# Reshaping a minibinder for a DUF3846 domain-containing protein

Our target was a DUF3846 domain-containing protein.

Target sequence: MTKSNMVTMVTVKASGEIVEAEVAINNLRAFQTAVGGDIQVIPYCELFEHKDIIRKCIALCDEEGKLKGKPVNRTATAMWHRGLAERLGAFRMDVLVGDIAFVFGDPEIMAQF

Starting binder: GYKDQINAYEQQLEVLNLIEKAYEKNKKLDIKKFVEPYKESHPYAYDYVIALIDVLIKRLGDEEANKLYYSKVSDMKKFIKKQLKKLRKLNQ

Here is the predicted structure of the unmutated complex.
């Protein structure tokens, strides 16, 4: 049986467009390209609903997106704030900017992240 | 530039000020209902209020959710004002 190192990356673009790809977990360039810069993990943004199933995910943004003046991502920001509210101790009115990548897959593969 | 980010934070700050003032006059304020008129004019603020308040209502019920939301408004405003100060400097 051939082991896979592939994960699903769903990019929610600031425009509202949603793009899905299969990427290798070790392909840093793919994650950088999706967010348009060096990647930063978004805290408390750990669930993504994909095809009516809630998946545990890692959410990525451009580390320098705010400094680059990227537009606010309304869709991803609302998703992030829902996650913050579910923690009850993380109340911020911060925004996410630019394209946001949600990455999920087999837990053994995702652990490599 | 930074105009979209500034606009989002300004919408948020404006609506938070309105919520704060209204709750201080009526401790039974229904924040979700109060913000409904701002859905089209302040979408960045509306989206954030709804996302948070819906979760709080599910977990705590209406009254406790509104109390908790109100208790955090001051800290949220401080954060937003700090972000706006930074962004306005960068936008020069």
């Amino acid at each position: 049986m051939t082991k896979s190192n592939m994960v699903t990356m769903v990019t929610v673009k600031a425009s509202g467009e949603i793009v899905e790809a299969e990427v290798a977990i070790n392909n840093l360039r793919a994650f950088q390209t999706a967010v348009g810069g060096d990647i930063q993990v978004i805290p408390y943004c750990e669930l993504f609903e994909h095809k009516d199933i809630i998946r545990k995910c890692i959410a990525l943004c451009d580390e320098e997106g705010k400094l680059k003046g990227k537009p606010v991502n309304r869709t991803a920001t609302a998703m992030w704030h829902r996650g913050l509210a579910e923690r009850l101790g993380a109340f911020r009115m911060d925004v996410l900017v630019g394209d946001i990548a949600f990455v999920f897959g087999d837990p053994e593969i995702m652990a490599q992240f | 530039g930074y105009k979209d980010q500034i606009n989002a934070y300004e919408q948020q700050l404006e609506v938070l000020n309105l919520i704060e003032k209204a709750y201080e006059k009526n401790k039974k304020l229904d924040i979700k209902k109060f913000v409904e008129p701002y859905k089209e004019s302040h979408p960045y603020a509306y989206d954030y209020v709804i996302a948070l308040i819906d979760v709080l209502i599910k977990r705590l019920g209406d009254e406790e959710a509104n109390k908790l939301y109100y208790s955090k408004v001051s800290d949220m405003k401080k954060f937003i004002k700090k972000q706006l100060k930074k962004l306005r400097k960068l936008n020069q």

Every structure and outcome here came from computational prediction, not from an assay.

## Round 1: Y2L/K72L

The complex with the binder bearing Y2L/K72L was predicted to be far looser than with the starting design, our current lead. In binder helix 1, Y2 had rested against target L67 and G69 and hydrogen-bonded to the L67 backbone. Leucine, lacking a hydroxyl, kept only the G69 contact. In helix 4, the new L72 still met target F91, but binder L56 and L68 lost it. Either change could have been responsible, and neither was kept.

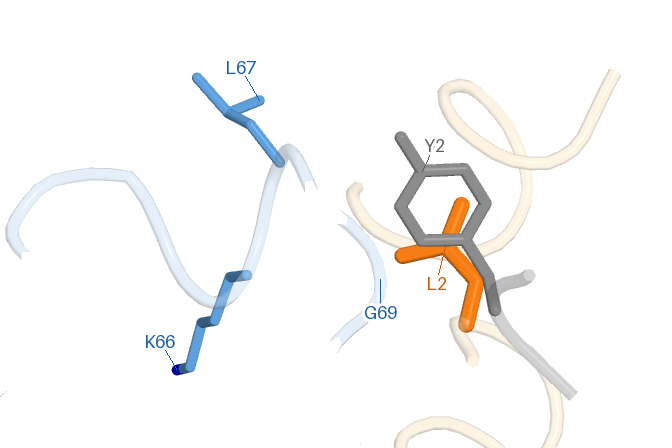
Y2L beside target K66, L67 and G69, with the old side chain gray, the new one orange and target residues blue. Dashes in these pictures mark polar contacts in a single prediction; only those that persist from model to model count as bonds in the text.

## Round 2: A8L

Carrying A8L, the design was predicted to bind more weakly than the current lead. The larger helix 1 side chain reached target V95 as well as V72, but binder Q5 lost its hydrogen bond to the target K66 backbone, and binder L68 left target F91. The extra bulk may have nudged the binder out of place.

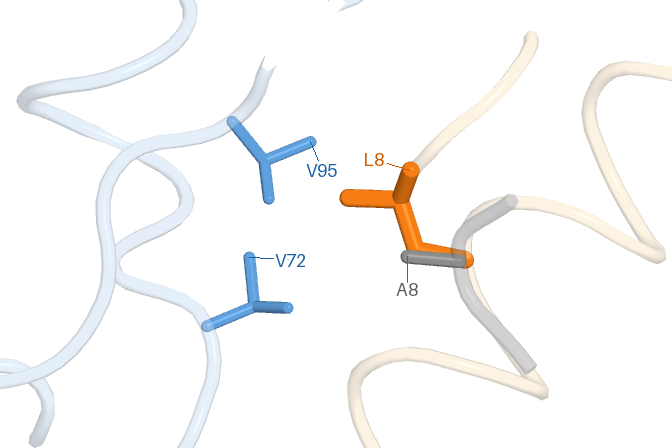
A8L with target V72 and V95.

## Round 3: Y2I/R59K

Incorporating Y2I/R59K was expected to reduce affinity. In helix 3, lysine settled against target E86 and L88, which arginine had only grazed. Isoleucine, however, gave up the hydrogen bond to target L67, while binder D4 lost target P71 and binder Q5 lost its bond to target K66. Those helix 1 losses probably outweighed any gain.

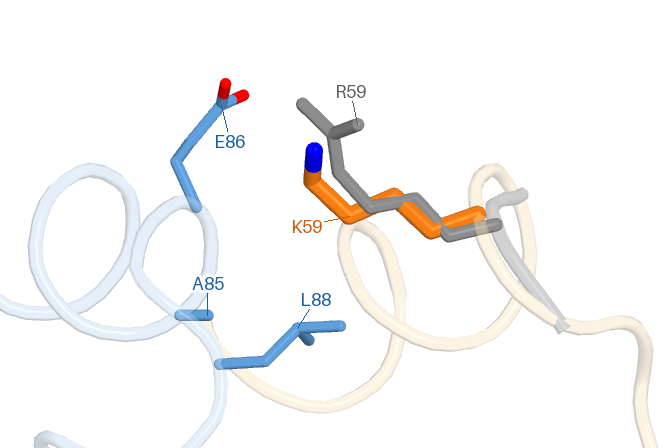
R59K beside target A85, E86 and L88.

## Round 4: L68F

Our calculations indicated that L68F was roughly neutral toward complex formation. This helix 4 position already touched target F91, and the aromatic ring added target L88. Notice that a new hydrophobic contact brought no clear benefit. The starting design remained the current lead.

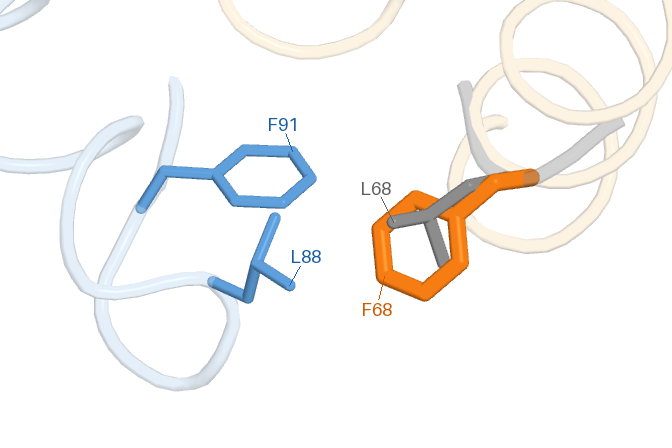
L68F with target L88 and F91.

## Round 5: Q12V/D30S

In the predictions, the Q12V/D30S variant looked like a much worse binder than the current lead. Binder Q12, in helix 1, had lain against target M93, whereas binder D30 sat in a loop with no lasting target contact. The variant could not be placed reliably. Short, branched valine was the likelier culprit, though the pairing left that unproven.

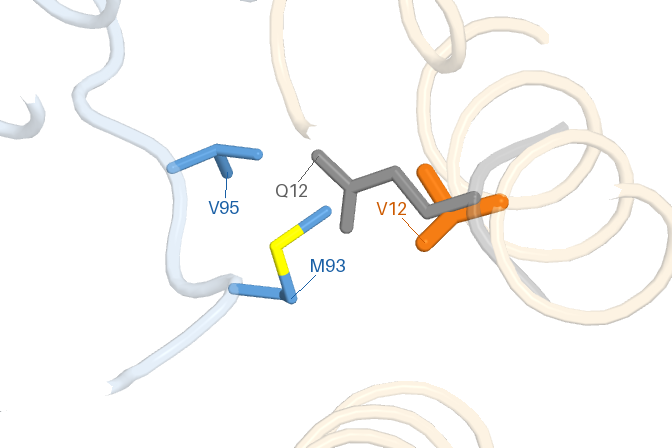
Q12V overlaid on the earlier design's pose, near target M93 and V95.

## Round 6: Y2V/L56I

With Y2V/L56I in the binder, the modelled complex was likely looser than with the current lead. Isoleucine in helix 3 preserved the contact with target F91. Valine only brushed target K66 and G69, and the hydrogen bonds from binder positions 2 and 5 to target L67 and K66 disappeared. Again, a smaller aliphatic residue seemed a poor substitute for tyrosine.

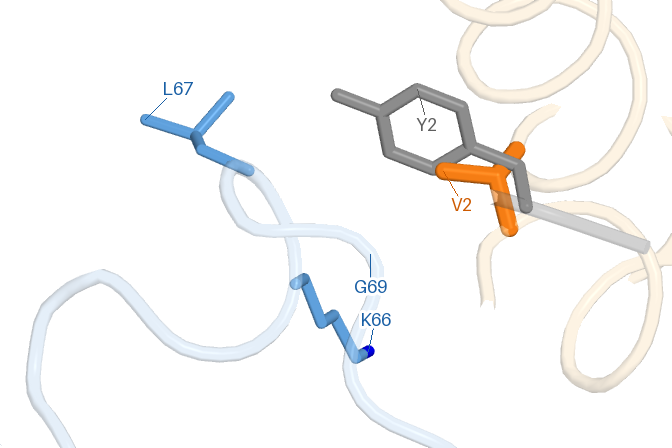
Y2V near target K66, L67 and G69.

## Round 7: Y2L/Y48K/R59E/K72L

Incorporating Y2L/Y48K/R59E/K72L was predicted to reduce affinity sharply. This added two helix 3 changes to the pair from round 1. Lysine put a charge where Y48 had covered target T77, H81 and M93, and glutamate at 59 risked repelling target E86. No dependable binding arrangement emerged, so we could not apportion the blame.

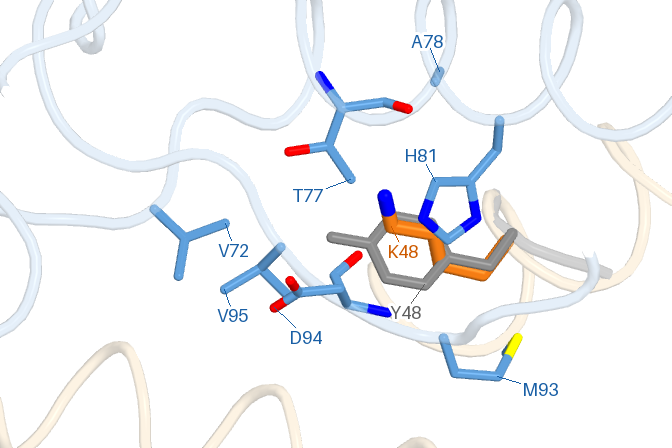
Y48K overlaid on the earlier design's pose, among target residues including T77, H81 and M93.

## Round 8: L16W/F79M

Our calculations indicated that L16W/F79M disfavored complex formation. Tryptophan in helix 1 made fuller contact with target M93 than leucine had. In helix 4, though, F79 had leaned on target M93 and D94, and methionine merely skimmed target R92 and M93. Trading a flat ring for a flexible chain may have cost more than tryptophan returned.

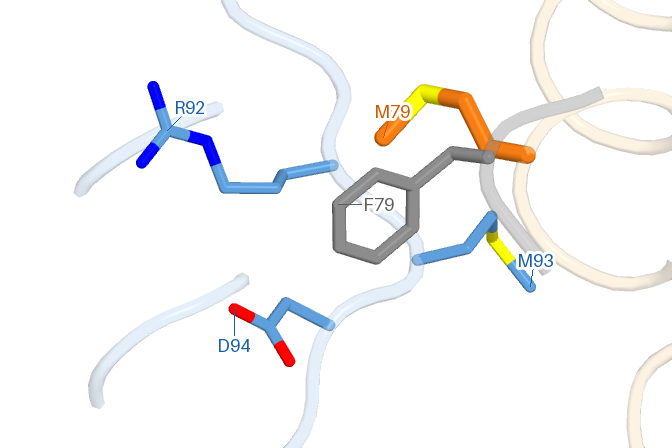
F79M beside target R92, M93 and D94.

## Round 9: Y2D/F79H

The Y2D/F79H variant looked, by computation, like a far worse binder than the current lead. Histidine met target R92 and hydrogen-bonded to target D94, but let go of M93. Aspartate lost target L67, and, as in round 3, binder D4 slipped off target P71 and binder Q5 lost its bond to target K66. The new hydrogen bond apparently could not compensate.

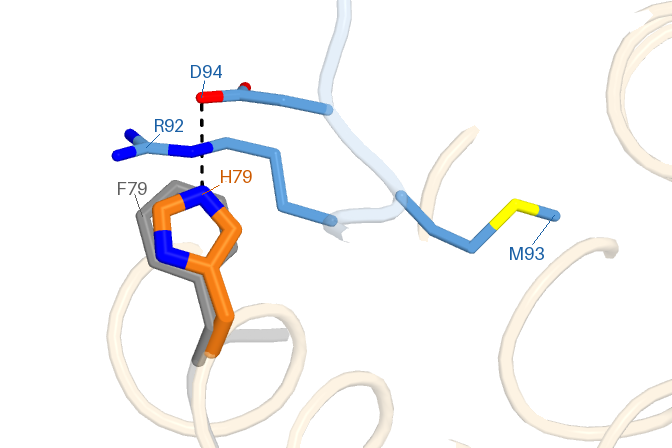
F79H with target R92, M93 and D94.

## Round 10: D4A

The complex formed with the D4A binder was predicted to be looser than with the current lead. In helix 1, aspartate had touched target P71 and hydrogen-bonded to the target V72 backbone. Alanine's methyl group cannot make that bond, and it scarcely reached V72. A new backbone hydrogen bond between binder G1 and target G69 did not make up the difference.

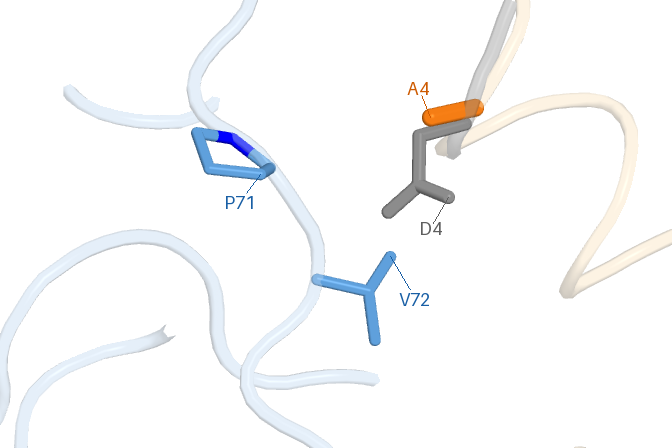
D4A beside target P71 and V72.

## Round 11: D4L/Q12V

Carrying D4L/Q12V, the design was computed to be a much weaker binder than the current lead. Leucine removed the carboxylate that suited the target V72 backbone, and valine shortened the side chain facing target M93. As in round 5, the binder's placement became uncertain. That deepened the suspicion of Q12V, although losing D4 had already proved costly alone.

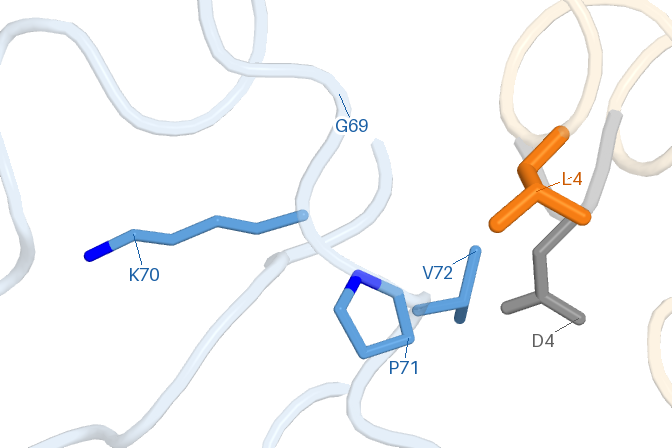
D4L near target G69, K70, P71 and V72.

## Round 12: R59Y

Incorporating R59Y was expected to lower affinity. Arginine had made only glancing contact with target E86 and L88, while tyrosine lay against target A85 and F91. The whole binder also sat differently, so the ring's new contacts may have come at the expense of the overall fit. The starting design still led.

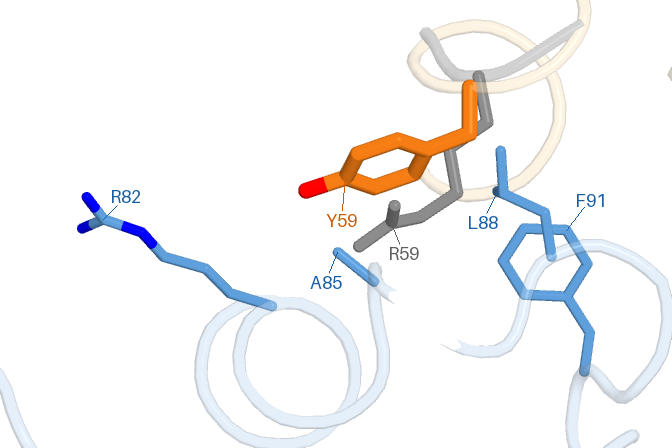
R59Y near target R82, A85, L88 and F91, with the old binder overlaid on the new pose.

## Round 13: Y9F/M76F

Our calculations indicated that Y9F/M76F favored complex formation. In helix 1, removing the hydroxyl cost a hydrogen bond to target D94, but the ring nestled against target D94 and V95. In helix 4, F76 reached target F91 as well as M93. Better hydrophobic packing was a plausible reason, though neither change was tested alone. Both were carried forward in the new lead.

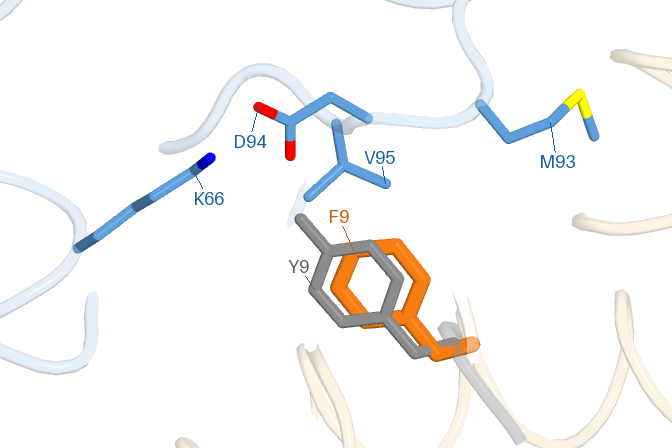
Y9F with target K66, M93, D94 and V95.

## Round 14: A51R

As modelled, the A51R variant looked like a worse binder than the current lead. Both side chains touched target A78 from helix 3, so the contacts did not explain the result. One possibility was that the added positive charge sat poorly near target R82.

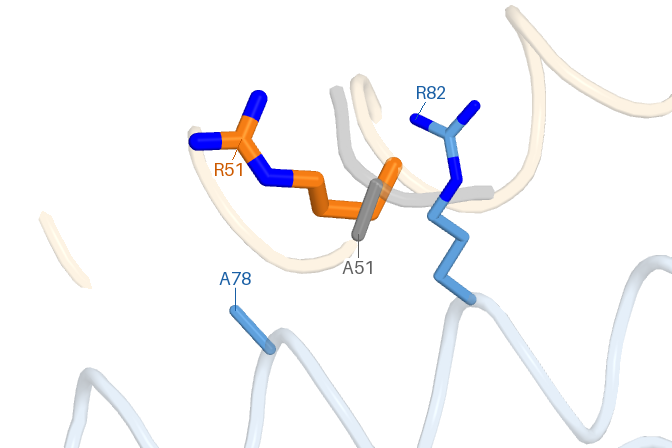
A51R beside target A78 and R82.

## Round 15: R59H

The complex with the binder bearing R59H was computed to be far looser than with the current lead. In that lead, R59 hydrogen-bonded to the target E86 backbone and rested on target L88. The variant had no trustworthy placement, but histidine probably lacked the reach to do the same job.

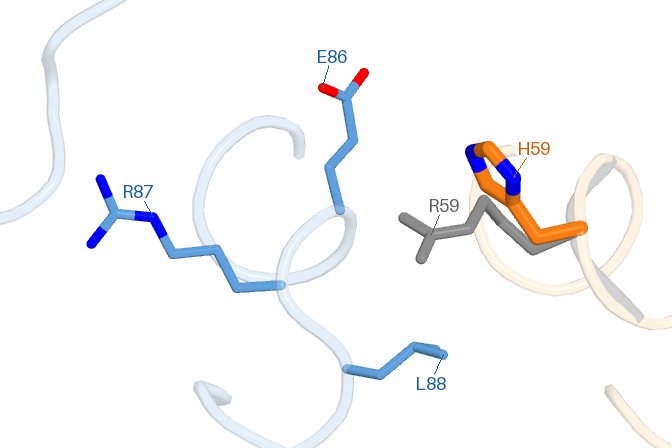
R59H overlaid on the earlier design's pose, near target E86, R87 and L88.

## Round 16: Y48Q

Carrying Y48Q, the design was predicted to be a stronger binder than the current lead. Glutamine kept target H81 and M93 while giving up T77 and V95, and further along helix 3, binder R59 gained a salt bridge with target E86. Perhaps shedding the bulky ring let the helix settle more comfortably. This variant became the current lead.

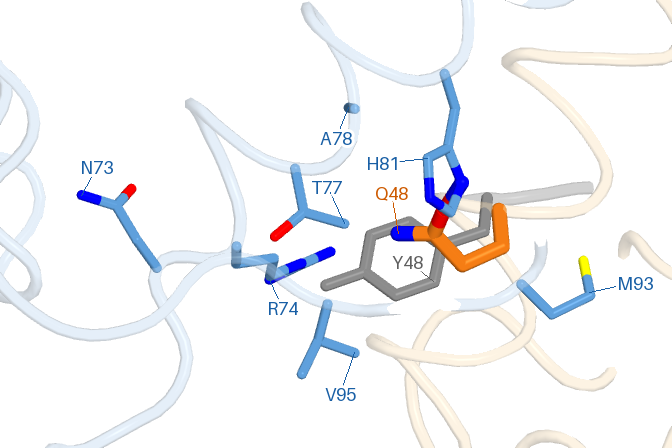
Y48Q among target residues including T77, H81, M93 and V95.

## Round 17: D4T/F9I/A51E/Y69L

Incorporating D4T/F9I/A51E/Y69L was predicted to cut affinity steeply. Glutamate formed a salt bridge with target R82, and binder L16 gained target M93. But threonine lost the hydrogen bond to target V72, isoleucine lost target D94 and V95, and leucine in helix 4 lost a faint contact with target M93. These losses may have masked a useful salt bridge, and none of the changes was kept.

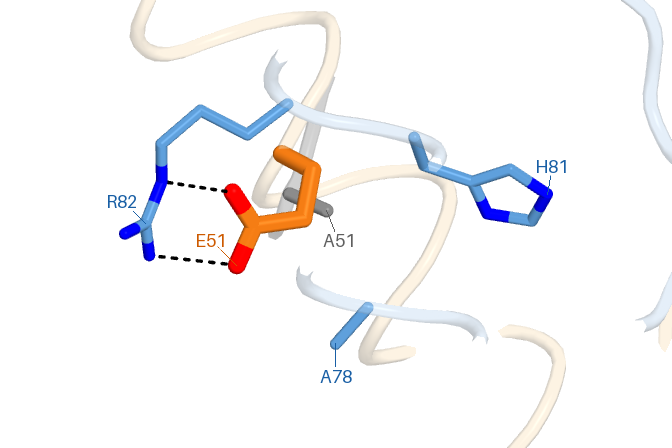
A51E with target A78, H81 and R82.

## Round 18: Q48A/K72Q/S74K/I80A

Our calculations indicated that Q48A/K72Q/S74K/I80A favored complex formation. Alanine at 48 retained only target M93. In helix 4, binder Q72 left target F91 and just brushed G89 and A90, binder A80 lost target M93, and position 74 had no stable contact before or after.

Elsewhere, binder Q12 gained a hydrogen bond to the target M93 backbone, and binder D47 met target A78. Smaller side chains may have allowed a closer approach, though no single change could take the credit. All four were carried forward.

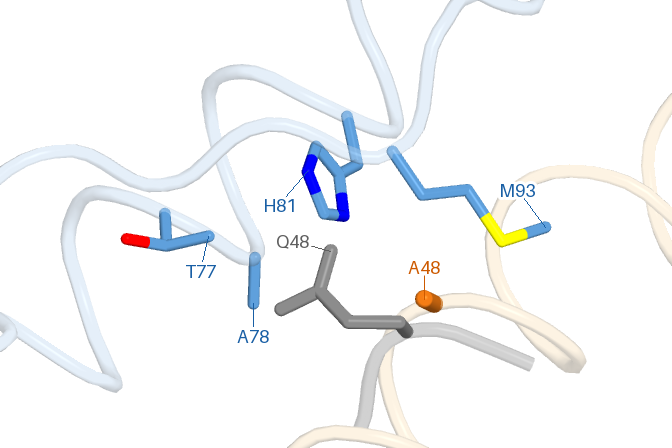
Q48A beside target T77, A78, H81 and M93.

## Round 19: Y44R/A48N

The Y44R/A48N variant looked like a far worse binder than the current lead in the predictions. In helix 3, Y44 had lain against target V72 and R74, so arginine may have been repelled by R74. Asparagine put a larger, polar group beside target M93, although glutamine had been tolerated there. Without a reliable arrangement to inspect, the cause stayed open, and both changes were dropped.

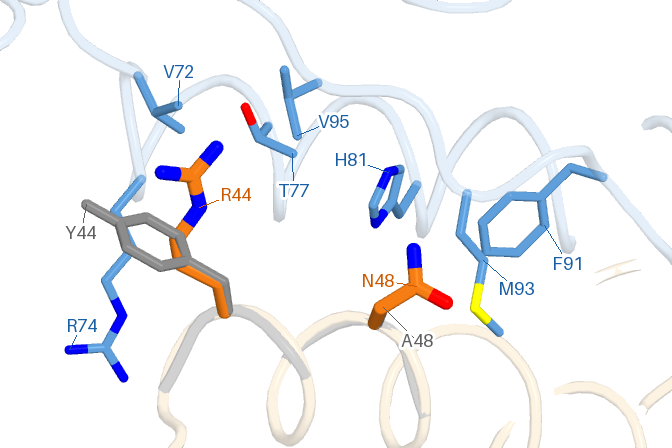
Y44R/A48N overlaid on the earlier design's pose, near target residues including V72, R74, H81 and M93.

## What this target wants from a binder

The best design came from round 18. It carried Y9F/Y48A/K72Q/S74K/M76F/I80A relative to the start and was predicted to bind far better, with a confidently modelled interface.

Final binder: GYKDQINAFEQQLEVLNLIEKAYEKNKKLDIKKFVEPYKESHPYAYDAVIALIDVLIKRLGDEEANKLYYSQVKDFKKFAKKQLKKLRKLNQ

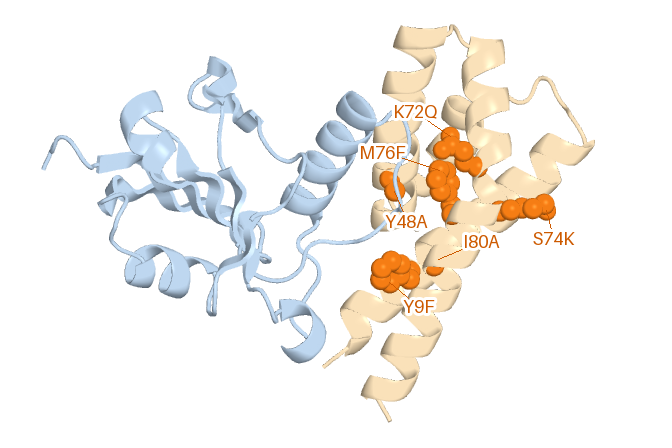
The final complex, with the target pale blue, the binder pale orange and side chains that differ from the start as orange spheres.

So what should we take away? First, the predictions favored hydrogen bonds to the target's backbone: binder Y2 to target L67, D4 to V72, Q5 to K66 and K70, Q12 to M93, and R59 to E86. These positions seemed to need polar groups with suitable reach.

Second, they favored hydrophobic cover. Binder Y69, F76 and F79 surrounded target M93, binder F9 met target V95, and binder L52 and V55 flanked target A85. Binder Y44 lay alongside target R74, which formed a salt bridge with binder D47. Position 48 did better with glutamine than tyrosine, and held alanine in the best design.

Finally, they argued against leucine at binder position 8, arginine at 51, and replacing binder Y2, D4, Q12, Y44, R59 or F79, though of those six only D4 and R59 were changed alone. Added bulk or contact was no guarantee of improvement, and the predictions favored packing that left the hydrogen bonds to the target's backbone intact.